Interviewer: A lysine stands at the end of a helix on our target, a SnoaL-like domain-containing protein, in the patch where a nanobody is modelled to sit.

The target sequence is: MPNPPHGVRSTVQERRDFAEAYFAAAKSPDREQYLSLFHETAVVHDEGRSHEGLAGVRRWRDAVPPVRYRLREVTGPPAALRALAEVAGDFPGSPVTLCFTFERDEQGRITRLDITP

The starting nanobody is: EVQLVESGGGVVQPGGSLRLSCAASGFTFSSYSLYWYRQAAGIERELIASITTGGPTNYVDSVKGRFTISRDNSENTMYLQMNSLRAEDTGLYYCAAENVWSLDDDDDYWGQGTLVTVSS

Here is the predicted structure of the unmutated complex.
Amino acid sequence: MPNPPHGVRSTVQERRDFAEAYFAAAKSPDREQYLSLFHETAVVHDEGRSHEGLAGVRRWRDAVPPVRYRLREVTGPPAALRALAEVAGDFPGSPVTLCFTFERDEQGRITRLDITP
Amino acid sequence: EVQLVESGGGVVQPGGSLRLSCAASGFTFSSYSLYWYRQAAGIERELIASITTGGPTNYVDSVKGRFTISRDNSENTMYLQMNSLRAEDTGLYYCAAENVWSLDDDDDYWGQGTLVTVSS
Repeated sequence: MPNPPHGVRSTVQERRDFAEAYFAAAKSPDREQYLSLFHETAVVHDEGRSHEGLAGVRRWRDAVPPVRYRLREVTGPPAALRALAEVAGDFPGSPVTLCFTFERDEQGRITRLDITP
Repeated sequence: EVQLVESGGGVVQPGGSLRLSCAASGFTFSSYSLYWYRQAAGIERELIASITTGGPTNYVDSVKGRFTISRDNSENTMYLQMNSLRAEDTGLYYCAAENVWSLDDDDDYWGQGTLVTVSS
């Protein structure tokens, strides 16, 4: 009988790994690596505004001040992950807990990110 | 008692290499994301490299291609391989550990720093 496939992980671990990688990239000054997480036609919706395509996501992300993240929860299927994260930084109302909802394609690239209170 | 102890700093010529180590004890190392920060005189401490529990890494542009962060969970040790060193790399290098899932906001751990001097 063939051996089990290498890299088989629980659905819980897959969600946690994705969330950790996203927020590590978001915390990092490496903007190109952050953008590589996104499909080229991705849309980010934050603070009532939509930011379309990699150029729009770059402009949005460049405008975000340095922040730190603490993860509280990640749930949902691979195509529609939801992460609760506390965001802290030099801004009024810090810290704040926000909900990050990720739609992802079959290759795991983010096609839509909604950030809501 | 939690400890992070950096080692491997020293004086080196431009173009040279150093390997920094961060030995950890007192916590579940494999559950923590790990970081290298550096602080030059008169400047705020800056994040230069990170590695998550799952392995993905990030680097600041000024070190990308020259520095490599890695971790060995069996030895509770993180490394920073620094190649093609430049004068602007001079500074105090700190390791840090963060469990991003922690409910306690005070659970970040820091080392004492190791000095790297790049001087011709």

How should we read what follows?

Designer: All structures and binding effects here are computed, not measured. Numbering runs sequentially along each chain, with no antibody scheme, and every mutation is made in the nanobody, on the best design so far.

Interviewer: T52I changes a CDR2 threonine that grazes the target's E20 and A24. Which way does predicted binding move?

Designer: Sharply downward, and no reliable pose emerges. Isoleucine is larger and lacks the hydroxyl, so it may fit poorly this close to the helix.

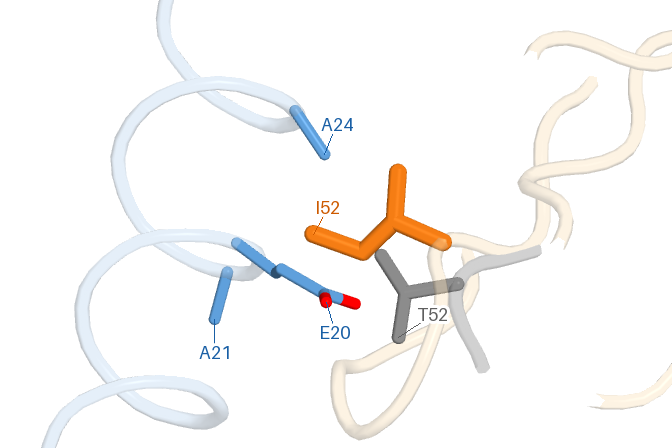
T52I is overlaid on the earlier pose, with the old side chain gray, the new one orange and target residues E20, A21 and A24 blue. Throughout, dashed lines are the polar contacts of just the one model drawn; some don't hold up in repeat predictions, and the text doesn't count them.

Interviewer: In CDR2, G54 has no steady contact, while N58 rests on the target's S28. Would G54S+N58Y mature affinity?

Designer: No, predicted affinity erodes badly, and the nanobody's placement becomes uncertain. Both mutations add bulk, but this pair cannot tell us which is responsible.

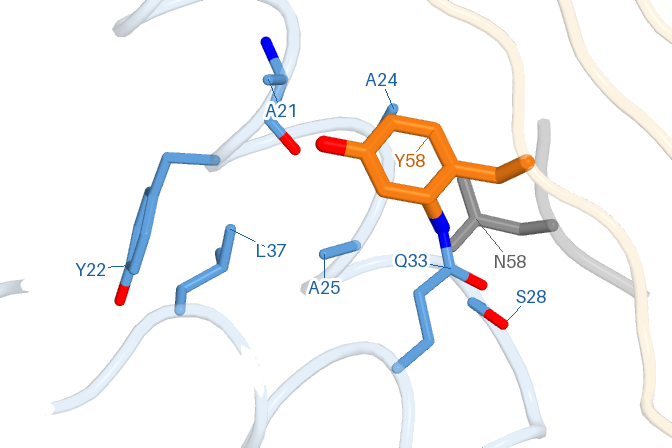
N58Y is shown with target residues including A21, A24, A25, S28 and Q33.

Interviewer: W101 in CDR3 lies against the target's R16, E20, L71, E73 and V74, and hydrogen bonds to E20. Is W101Y predicted to bind more strongly?

Designer: No, it appears to bind far more weakly, with no dependable pose. Tyrosine's smaller ring probably cannot span helix and strand while keeping that hydrogen bond.

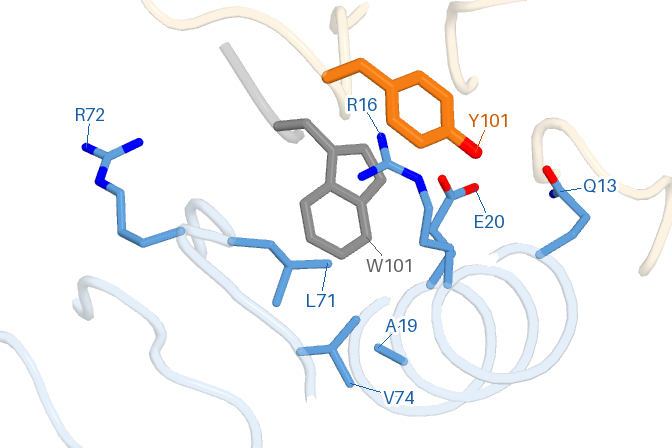
W101Y is overlaid on the earlier pose near target residues R16, E20, L71 and V74.

Interviewer: Y35 in CDR1 leans on that lysine, the target's K27. In which direction does Y35E take binding?

Designer: Upward: predicted binding improves greatly. E35 forms a salt bridge with K27, which suggests the lysine is better served by an opposite charge than by a ring. This becomes the best design so far.

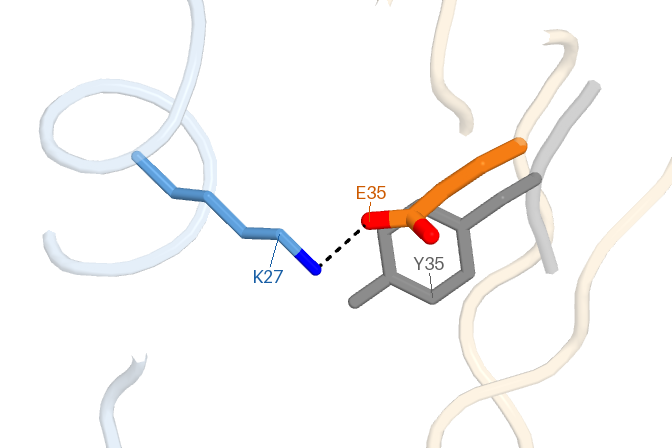
Y35E is shown with the target's K27.

Interviewer: E98 in CDR3 makes salt bridges with the target's K27 and R70. Would E98L count as affinity maturation?

Designer: No, computed affinity falls steeply, and no convincing complex forms. Leucine cannot pair with either positive charge, which likely explains the loss.

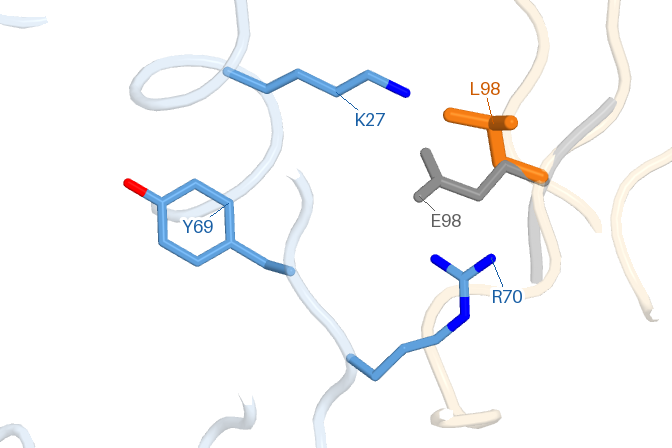
E98L is overlaid on the earlier pose beside target residues K27, Y69 and R70.

Interviewer: P56 in CDR2 touches the target's A21, and W101 covers its R16, E20, L71 and V74. Does P56G+W101S bind more strongly?

Designer: No, it is predicted to bind much more weakly and has no settled pose. Glycine may loosen CDR2, and serine gives up the broad ring surface, though their effects cannot be separated.

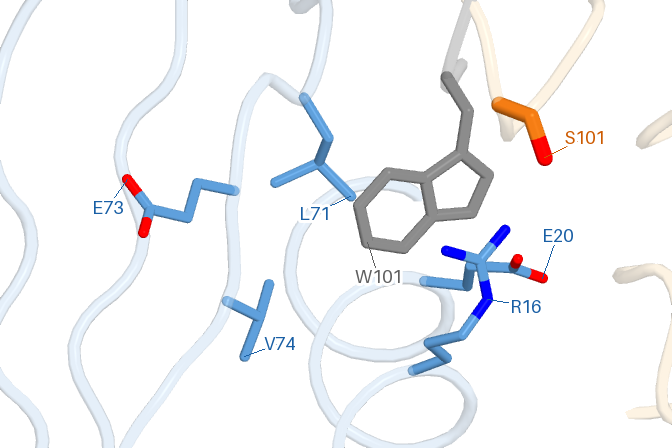
W101S is overlaid on the earlier pose among target residues R16, E20, L71, E73 and V74.

Interviewer: The nanobody's N58 now meets the target's A25, S28 and D30. Where does N58D send binding?

Designer: Far downward in the prediction, with no trustworthy placement. Aspartate is nearly the same shape as asparagine, so the likely trouble is its negative charge beside D30, or the loss of the amide.

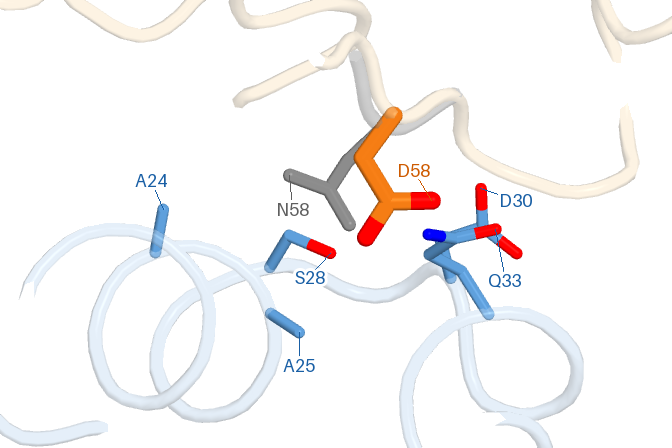
N58D is overlaid on the earlier pose near target residues A25, S28 and D30.

Interviewer: In CDR3, L103 rests against the target's R72, and D105 sits near a like charge, the target's E86. Would L103E+D105P mature affinity?

Designer: Yes, predicted affinity improves, and both mutations carry forward. E103 only brushes R72, while P105 makes a backbone hydrogen bond to the target's R70. Proline may also relieve repulsion and steady the loop, but this design alone cannot assign the credit.

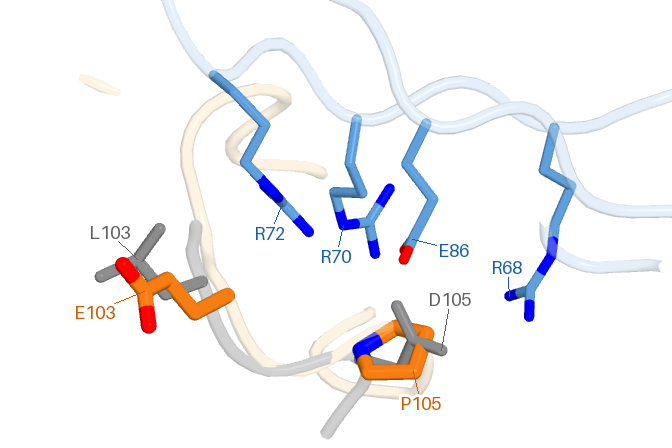
L103E+D105P is shown with target residues R68, R70, R72 and E86.

Interviewer: V100 in CDR3 touches the target's L71, and their backbones share a hydrogen bond. Is V100L expected to bind more strongly?

Designer: No, it appears comparable, so valine stays. Leucine keeps both interactions and also reaches the target's E20. The backbone bond, which either residue can supply, may be what matters here.

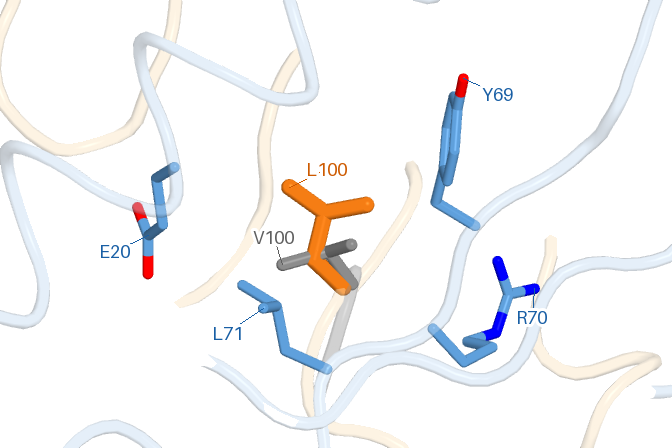
V100L is shown with target residues E20, Y69, R70 and L71.

Interviewer: The nanobody's T53 and W101 both hydrogen bond to the target's E20, with W101 also bridging helix and strand. Which way does T53D+W101Y move binding?

Designer: Downward: modelled binding deteriorates severely, leaving no reliable pose. Aspartate could repel E20, but W101Y is already damaging alone, so the cost of T53D is unknown.

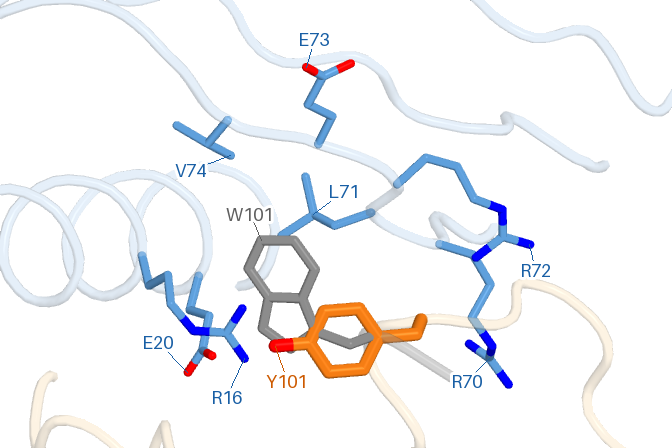
W101Y is overlaid on the earlier pose with target residues including R16, E20, L71 and V74.

Interviewer: Take N58Y by itself, replacing the asparagine against the target's A25, S28 and D30. Is that a maturing mutation?

Designer: No, it erodes predicted affinity heavily. Tyrosine hydrogen bonds to the backbone of the target's A21 and lies against A24, A25 and Q33. However, it leaves S28 and D30, and the nanobody's P56 loses its contact with A21. The ring seems to make new contacts by disturbing the existing fit.

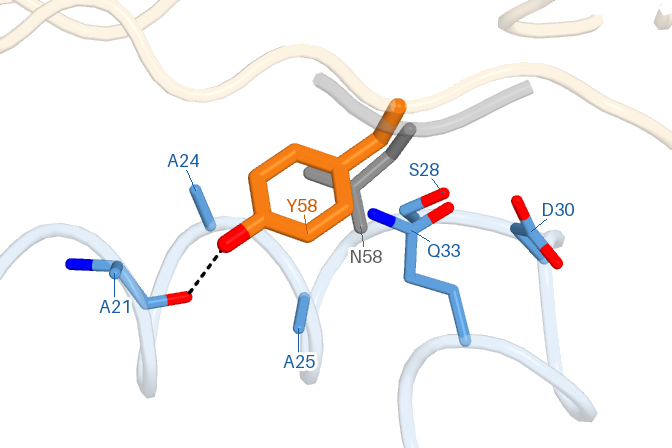
N58Y is shown with target residues A21, A24, A25, S28, D30 and Q33.

Interviewer: The nanobody's E35 pairs with the target's K27, and D106 in CDR3 skims the target's R70. Does E35K+D106Y bind more strongly?

Designer: No, predicted binding is far weaker, and the pose is unresolved. Two lysines facing each other in place of a salt bridge is a plausible cause, although D106Y may contribute.

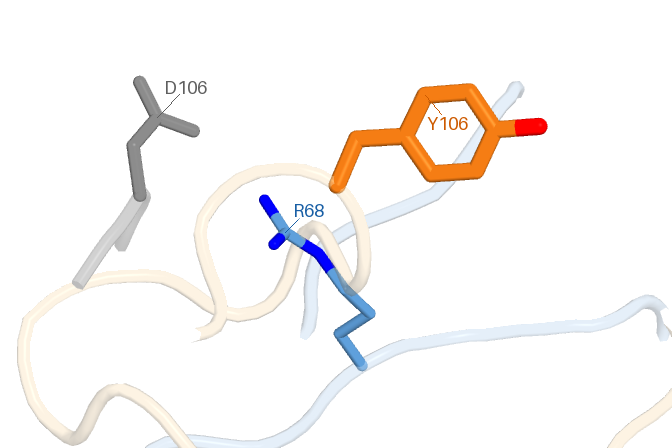
D106Y is overlaid on the earlier pose beside the target's R68.

Interviewer: D104 in CDR3 makes only glancing contact with the target's R70. Does D104E shift binding either way?

Designer: No clear shift is predicted, and D104 stays. Glutamate keeps the charge and is just as marginal a partner for R70, so the extra length apparently adds little.

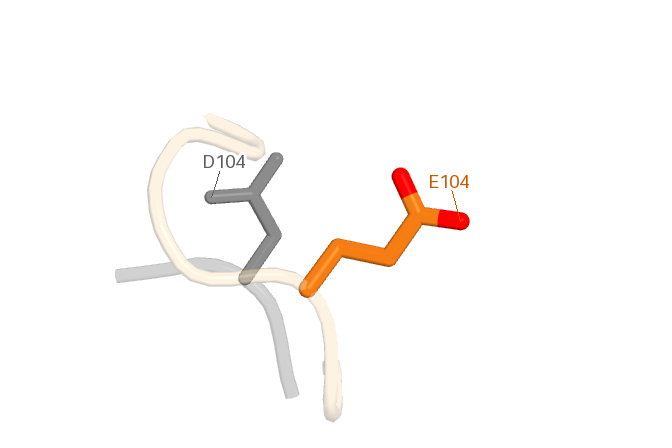
D104E is shown with no target residue near enough to draw.

Interviewer: S102 in CDR3 has backbone hydrogen bonds with the target's R70 and R72. Would S102L mature affinity?

Designer: No, computed affinity drops a long way. Leucine lies along the target's R70, L71 and R72, with a backbone bond to L71 instead. The nanobody's E103 gains a salt bridge to the target's R16, but its L47 and N58 lose contact with the target's P29 and D30, respectively. The larger side chain seems to shift the wider interface.

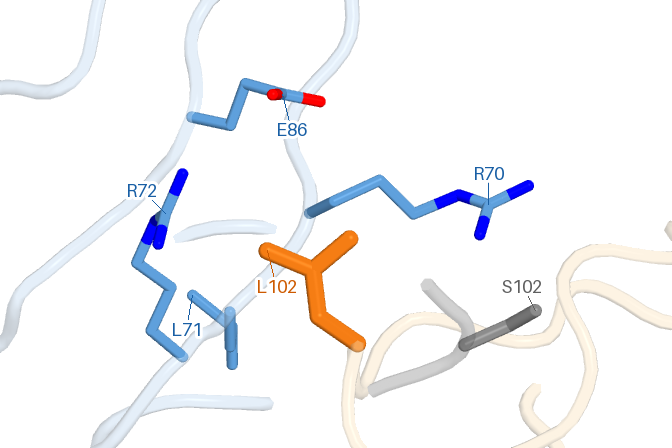
S102L is shown with target residues R70, L71, R72 and E86.

Interviewer: E103L restores leucine where the glutamate hardly reaches the target's R72. Is binding predicted to be stronger?

Designer: No, it appears about the same, so E103 remains. Leucine settles against R72 again without evident benefit. That points to D105P as the source of the earlier pair's gain.

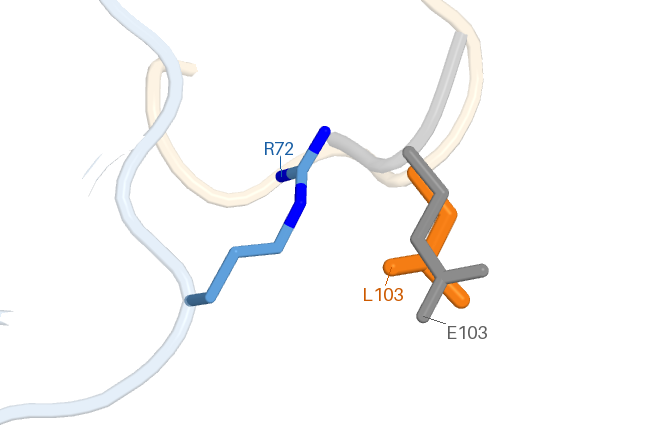
E103L is shown with the target's R72.

Interviewer: W101E+P105D replaces the tryptophan over the target's R16, E20, L71 and V74, and the proline bonded through the backbone to its R70. Which direction does binding take?

Designer: Steeply downward, by prediction, with no credible pose. The new acids would lie near the target's E20 and E86, and the tryptophan's surface is gone. Either mutation could contribute.

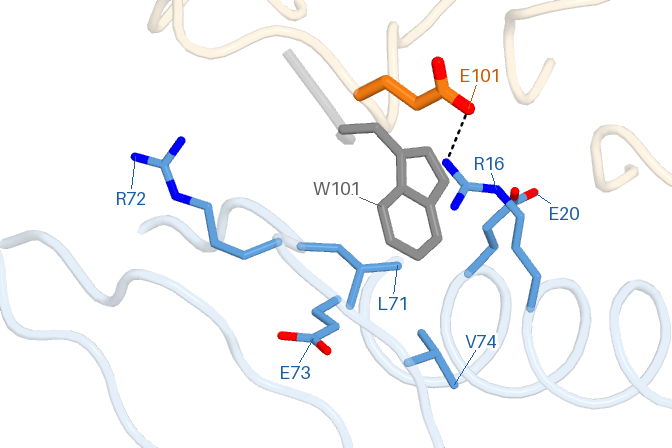
W101E is shown with target residues including R16, E20, L71 and V74.

Interviewer: The nanobody's T52 lightly touches the target's E20, A21 and A24, and D104 brushes the target's R70. Would T52Y+D104Y be affinity maturing?

Designer: No, expected affinity is much lower, and no pose stands out. Together with T52I, this suggests little room at position 52, though D104Y is not tested alone.

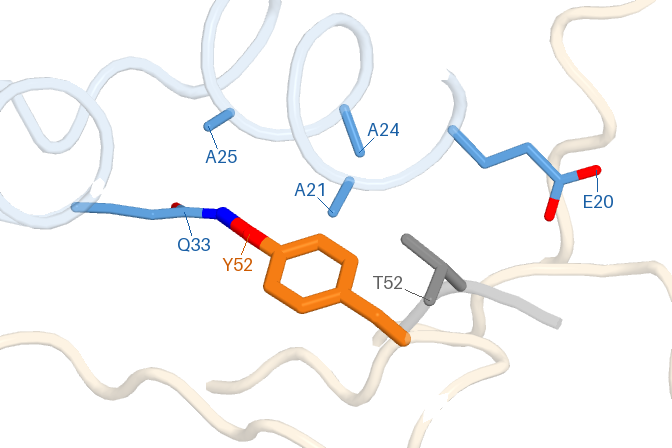
T52Y is shown with target residues E20, A21, A24, A25 and Q33.

Interviewer: G54 in CDR2 now just reaches the target's D17. Is G54S alone predicted to bind more strongly?

Designer: Yes, it appears to, and the mutation is kept. Serine rests against D17, probably supplying a small polar surface that glycine lacks. This suggests N58Y is the liability in G54S+N58Y, although the surrounding sequence differs.

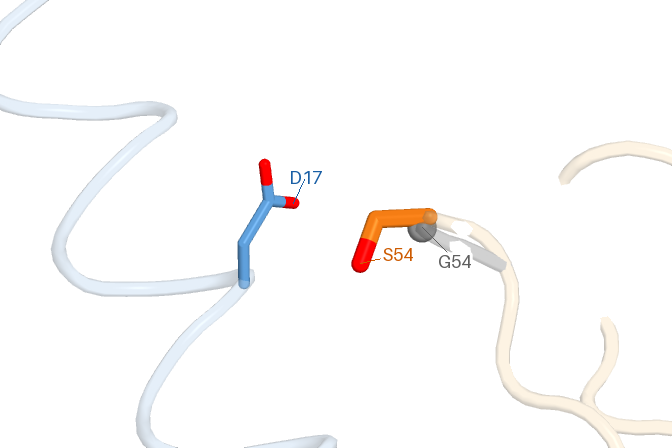
G54S is shown with the target's D17.

Interviewer: Which design comes out best overall?

Designer: The one carrying Y35E+G54S+L103E+D105P. It is predicted to bind far better than the start, and its interface is modelled with confidence.

Its sequence is: EVQLVESGGGVVQPGGSLRLSCAASGFTFSSYSLEWYRQAAGIERELIASITTSGPTNYVDSVKGRFTISRDNSENTMYLQMNSLRAEDTGLYYCAAENVWSEDPDDDYWGQGTLVTVSS

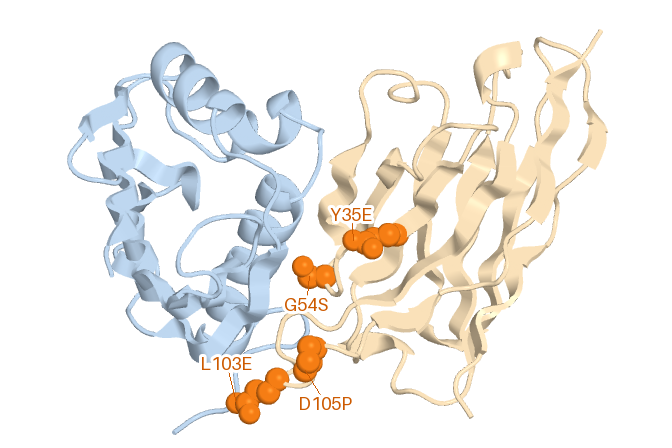
The whole final complex shows the target in pale blue and the nanobody in pale orange, with side chains that differ from the start as orange spheres.

Interviewer: What does this target want from a binder?

Designer: The predictions favor acids that meet its positive charges directly: the nanobody's E35 and E98 at the target's K27, with D108 pairing with the target's R70. They also favor tryptophan at 101, spanning helix and strand and hydrogen bonding to the target's E20. Even tyrosine is a poor substitute.

Along the target's strand from R70 to R72, the modelled grip relies on backbone hydrogen bonds involving nanobody positions 100, 102 and 105. Valine or leucine serves at 100, serine is preferred to leucine at 102, and proline to aspartate at 105. Position 103 accepts leucine or glutamate, and 104 either acid.

Against the helix and the loop after it, the predictions favor a compact CDR2, with threonine at 52, serine at 54 and neutral asparagine at 58. T53 and P56 make contacts too, but neither is varied alone. They argue against extra bulk at 52, 58 or 102, an acid at 58 beside the target's D30, removing either glutamate facing its K27, and shrinking the tryptophan.